# Design review: a minibinder for *Bacillus cereus* 3-dehydroquinate dehydratase

The target was 3-dehydroquinate dehydratase from *Bacillus cereus*. Its site combined a helical surface with neighbouring strands and loops.

Target sequence: MKKVLLVNGPNLNRLGVREVNVYGKGTLATLEADMKQEAETMGVELECFQSNHEGAIIDRIHEAEDIYEGIILNPGAFTHYSYAIRDAIASISIPVIEVHISNIHQRESFRHESVTAAVCAGQIVGFGFYGYKLALFALMEKLREA

Starting binder, 90 residues: SKKVNGRVTPDPDSNLPVGFVFWKDQPNLVFVPVMDIKTEKLEALYAKIENDKTATLSAKDGKSVKVKLTTENGQPVLEVTFADIEKLVR

All structures and binding outcomes here were computational predictions, not measurements.

Initially, the binder's strands lay against target F127, Y130, L134 and F137, while a binder loop reached target A121 and K142. Each step applied substitutions to the incumbent, the best design so far.

## Step 1: V8->L + M35->L + L42->Y

Binder V8 had no stable contact, M35 lay against target Y130 and K133, and L42 against F137. The substitutions did essentially nothing to predicted binding and were dropped.

The new tyrosine hydrogen-bonded to target E38 and reached M42 and K133. Losses elsewhere, including binder E40's salt bridge to target K133, may have offset this.

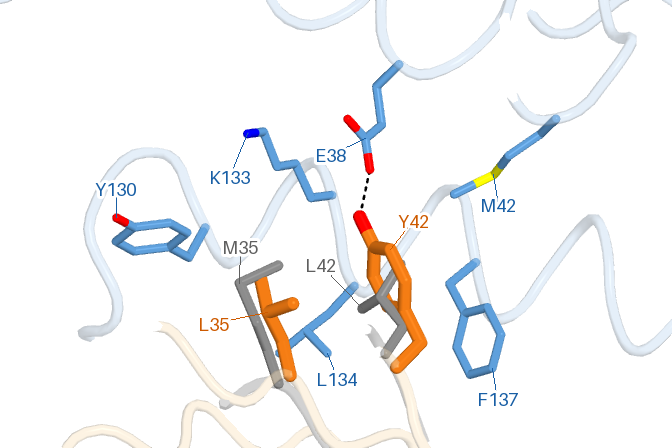
L42->Y and M35->L near target E38, Y130 and F137, with old side chains gray, new ones orange and target residues blue. Only one of the repeated predictions is pictured each time, with dashes for its possible hydrogen bonds; the text goes by what most predictions agree on, which may be fewer bonds.

## Step 2: F22->T + Q26->E

Binder F22 shared a backbone hydrogen bond with target A121, and Q26 hydrogen-bonded to target E145. The variant was predicted to bind as strongly as the incumbent, which stayed.

Threonine kept the backbone bond. Glutamate paired with target K142 but approached E145, so attraction and repulsion may have cancelled.

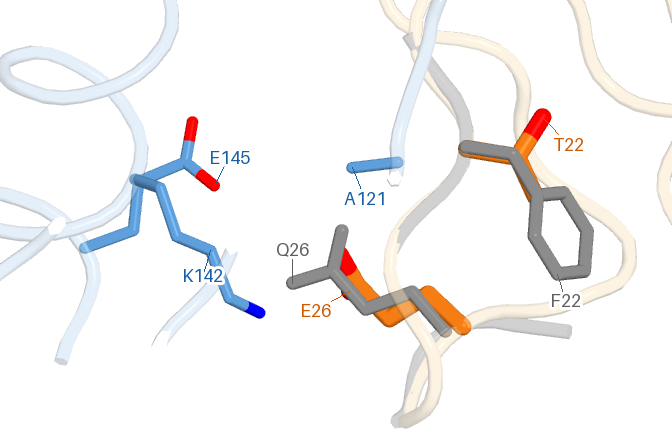
Q26->E and F22->T near target A121, K142 and E145.

## Step 3: F22->T + L42->Y + E43->R

Binder F22 bonded to target A121, while L42 rested on target F137 and E43 grazed it. With these substitutions, predicted binding was stronger, and the variant became the incumbent.

Tyrosine again bonded to target E38 and covered M42, K133 and F137, while arginine stayed peripheral. The other two substitutions had appeared in neutral steps, suggesting a role for arginine's charge or for the combination.

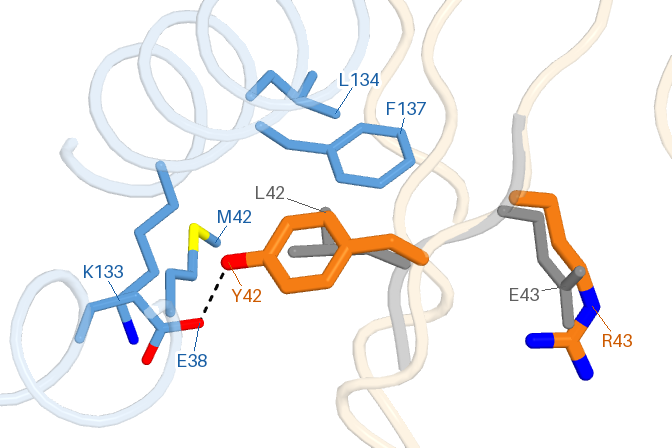
L42->Y and E43->R near target E38, M42, K133 and F137.

## Step 4: L16->N + M35->I

Binder L16 brushed target F127, and M35 contacted target Y130, K133 and L134. The target was expected to be bound equally well, so neither substitution was kept.

Both replacements preserved those contacts, suggesting that position 35 accepted different aliphatic shapes.

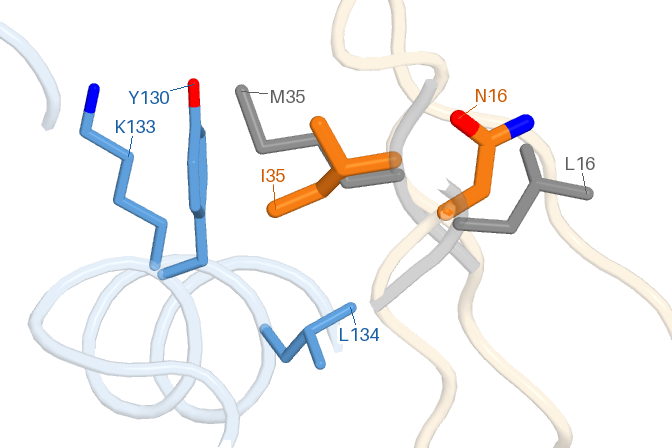
M35->I and L16->N with target Y130, K133 and L134.

## Step 5: Q26->H + V34->I

Binder Q26 now only skimmed target K142 and E145, as V34 did target L134. Predicted affinity fell, and the incumbent stood.

Both new side chains remained marginal. Binder K60 lost its salt bridge to target E141, a possible indirect cause.

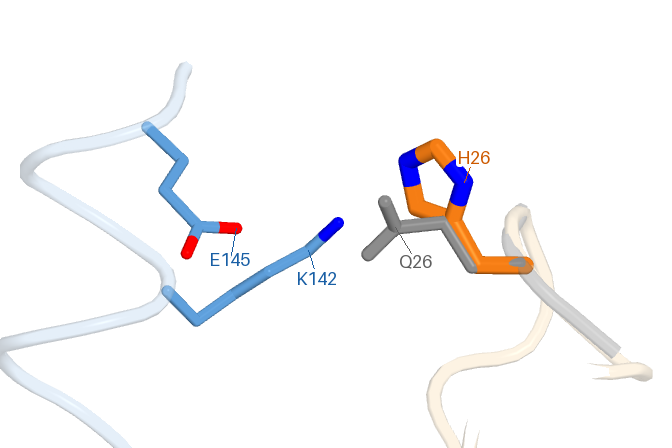
Q26->H near target K142 and E145.

## Step 6: P17->A + I37->K

Binder P17 lay against target F127, Y130 and L134, and I37 against Y130. The pair improved predicted binding and was carried forward.

Alanine retained target F127 and L134, lysine retained Y130, and binder E40 regained its bridge to target K133. Removing proline may have eased the strand, while lysine could offer the ring its hydrocarbon stem, but neither effect was isolated.

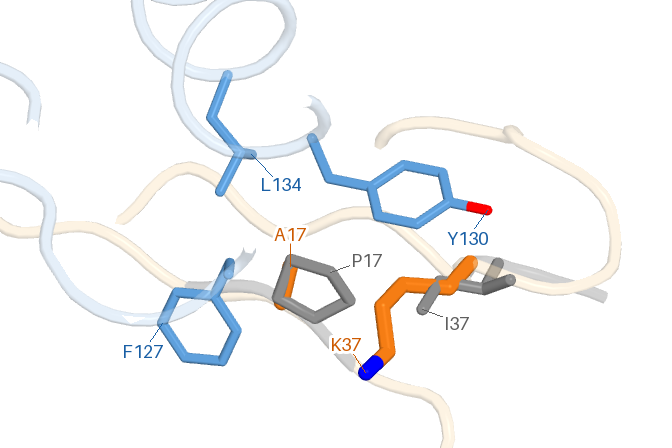
P17->A and I37->K near target F127, Y130 and L134.

## Step 7: L16->I + D25->I + A44->F

Binder L16 grazed target F127, D25 formed a salt bridge with target K142, and A44 sat against target F137. The variant was predicted to bind far less strongly and was discarded.

It could not be placed reliably, leaving its contacts unknown. Crowding at position 44 and removal of the aspartate's charge were both plausible causes.

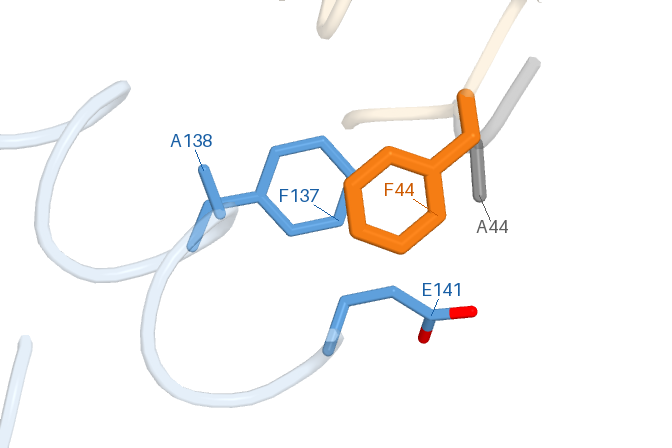
A44->F with target F137, A138 and E141.

## Step 8: A17->P + K37->I + Y42->L

Binder A17 contacted target F127 and L134, K37 met target Y130, and Y42 spanned target E38, M42, K133 and F137. With the starting residues restored, modelled binding was weaker, and the incumbent stayed.

Leucine reached only target F137, and the bridge to target K133 disappeared. Undoing step 6 could have explained the decline as readily as losing tyrosine.

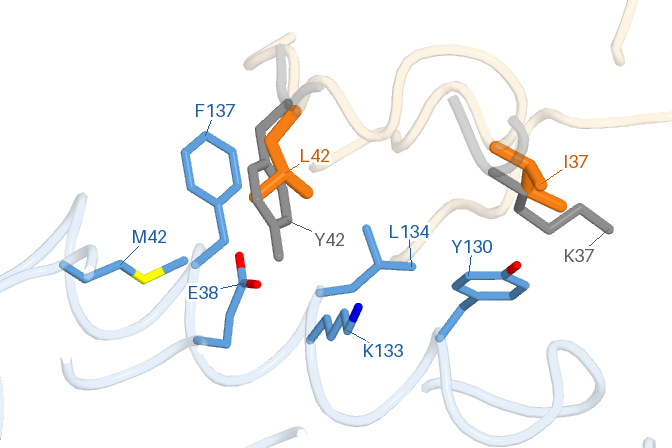
Y42->L and K37->I near target E38, Y130 and F137.

## Step 9: T22->F + W23->F + R43->E

Binder T22 bonded to target A121, R43 brushed target F137, and W23 nestled among target P95, A121, A138, L139 and K142. The target was expected to be bound less well, and the variant was dropped.

At position 23, phenylalanine kept only target P95 and K142. The smaller ring probably filled this largely nonpolar patch poorly, although the two reversions may have contributed.

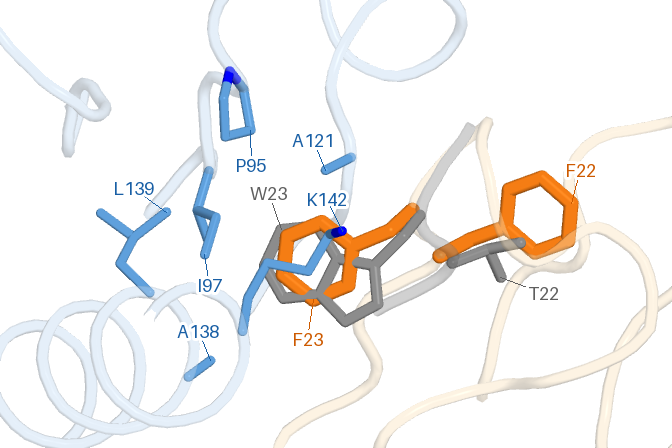
W23->F and T22->F near target P95, A121, L139 and K142.

## Step 10: T9->I + M35->L

Binder T9 had no persistent contact, while M35 touched target Y130, K133 and L134. Computed affinity stayed level, and the incumbent remained.

Isoleucine found no partner and leucine kept methionine's, consistent with a conservative hydrophobic exchange.

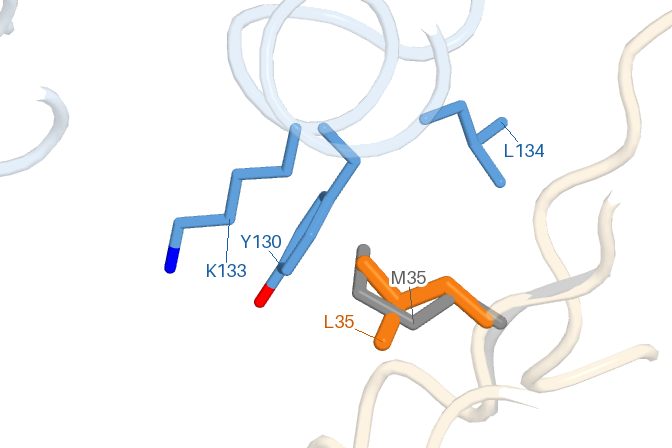
M35->L near target Y130, K133 and L134.

## Step 11: K2->D + Q26->E

Binder K2 lacked a regular partner, and Q26 lightly touched target K142 and E145. The pair left predicted binding essentially unchanged and was not kept.

Aspartate hydrogen-bonded to the backbone of target S114. However, the new acids lay near target E113 and E145 respectively, where repulsion may have erased any gain.

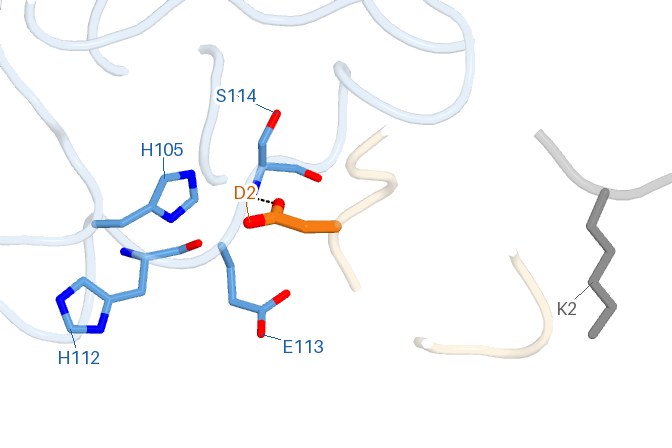
K2->D near target E113 and S114, with the old binder laid onto the new pose.

## Step 12: V4->P + M35->L + K41->E

Of these binder residues, only M35 consistently touched the target, at Y130, K133 and L134. The variant was predicted to bind slightly more strongly and became the incumbent.

Leucine preserved those contacts, while proline and glutamate made no lasting ones. The contacts did not explain the small gain.

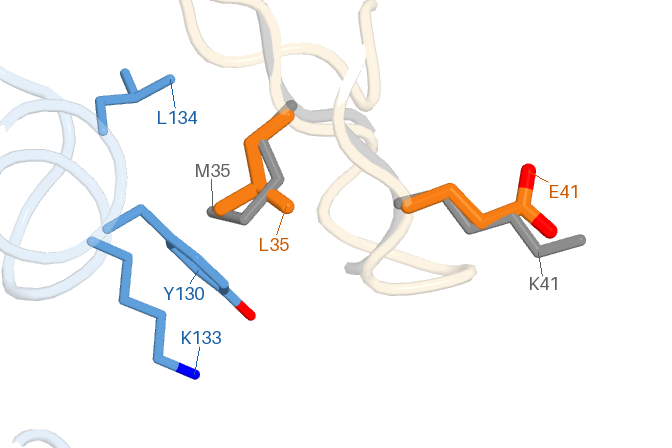
M35->L and K41->E with target Y130, K133 and L134.

## Step 13: V8->L + K37->M

Binder V8 grazed target F127, and K37 rested on target Y130. With both replaced, modelled binding was about the same, so the incumbent stayed.

Methionine added contact with target F127 and a backbone hydrogen bond to Y130. Binder A17, V18 and L35 lost contacts, suggesting that packing had merely been redistributed.

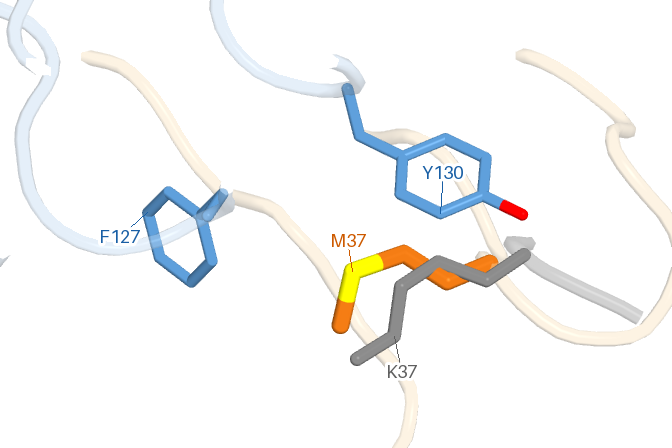
K37->M near target F127 and Y130.

## Step 14: A17->L + T22->L + K24->I

Binder A17 met target F127 and L134, T22 bonded to target A121, and K24 skimmed target I92. The target was expected to be bound far worse, and the variant was rejected.

Binder L17 traded target L134 for Y130. The backbone bond to target A121 vanished, as did binder K3's bond to target C120 and binder V21's contact with target I97. Together, the substitutions probably displaced the loop.

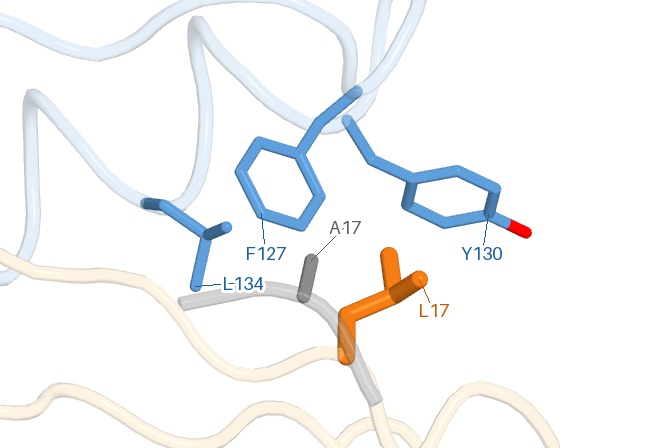
A17->L near target F127, Y130 and L134.

## Step 15: K3->M + K24->I + Y42->F

Binder K3 hydrogen-bonded to the backbone of target A117 and C120, K24 brushed target I92, and Y42 bonded to target E38. Predicted affinity fell, and the incumbent stood.

Methionine offered only packing, isoleucine lost touch, and phenylalanine kept tyrosine's neighbours without its hydrogen bond. Lost polar contacts, including binder Y46's bond to target E145, may have been responsible.

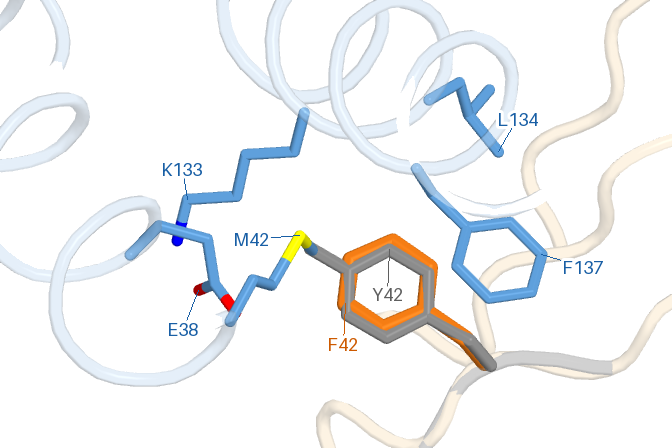
Y42->F near target E38, M42, K133 and F137.

## Step 16: Q26->E + Y42->N

Binder Q26 skimmed target K142 and E145, while Y42 spanned target E38, M42, K133 and F137. The substitutions made essentially no difference to predicted binding and were dropped.

Asparagine touched only target F137, but binder E26 and E40 formed salt bridges with target K142 and K133. Either these compensated, or tyrosine mattered less than its contacts suggested.

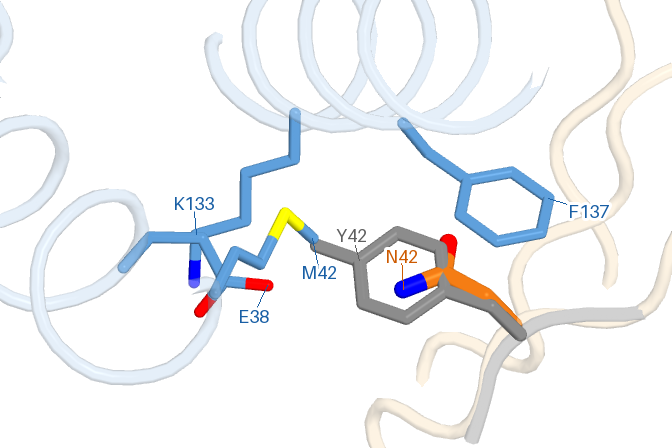
Y42->N near target E38, M42, K133 and F137.

## The resulting design

The best design came from step 12: SKKPNGRVTPDPDSNLAVGFVTWKDQPNLVFVPVLDKKTEEYRALYAKIENDKTATLSAKDGKSVKVKLTTENGQPVLEVTFADIEKLVR

It carried V4->P + P17->A + F22->T + M35->L + I37->K + K41->E + L42->Y + E43->R. Its predicted binding was far better than the starting design's, and its interface was modelled with confidence.

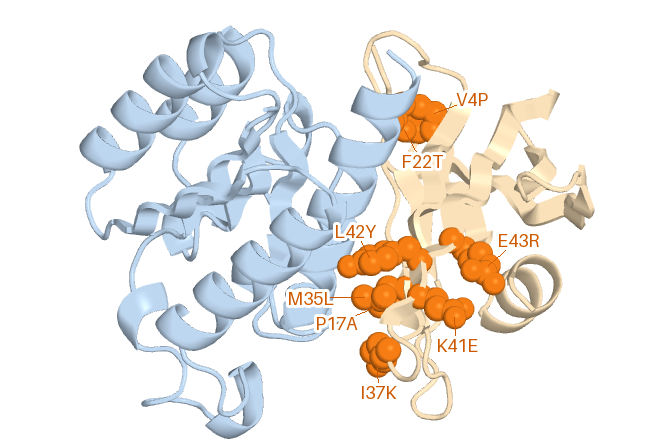
The final complex, with the target pale blue, the binder pale orange and side chains that differ from the start as orange spheres.

## What this target wants from a binder

The predictions favored a largely hydrophobic face over target F127, Y130, L134 and F137, supplied by binder A17, V18, F31, P33, L35 and A44. Position 35 tolerated methionine, leucine or isoleucine, whereas 17 and 44 appeared best kept small. Tyrosine at 42 reached target E38 but was replaceable in one combination.

In the binder's loop, they favored the large ring of W23 and a residue at 22, such as threonine, that preserved the backbone bond to target A121. Binder K3, D25, Y46 and K60 supplied polar links to target C120, K142, E145 and E141 respectively.

The predictions argued against trading polar loop residues for hydrophobic ones while adding bulk at 17 or 44, a pattern shared by both large losses. New acids beside target E113 or E145 brought no net gain. Because every step combined substitutions, these positional preferences remained inferences.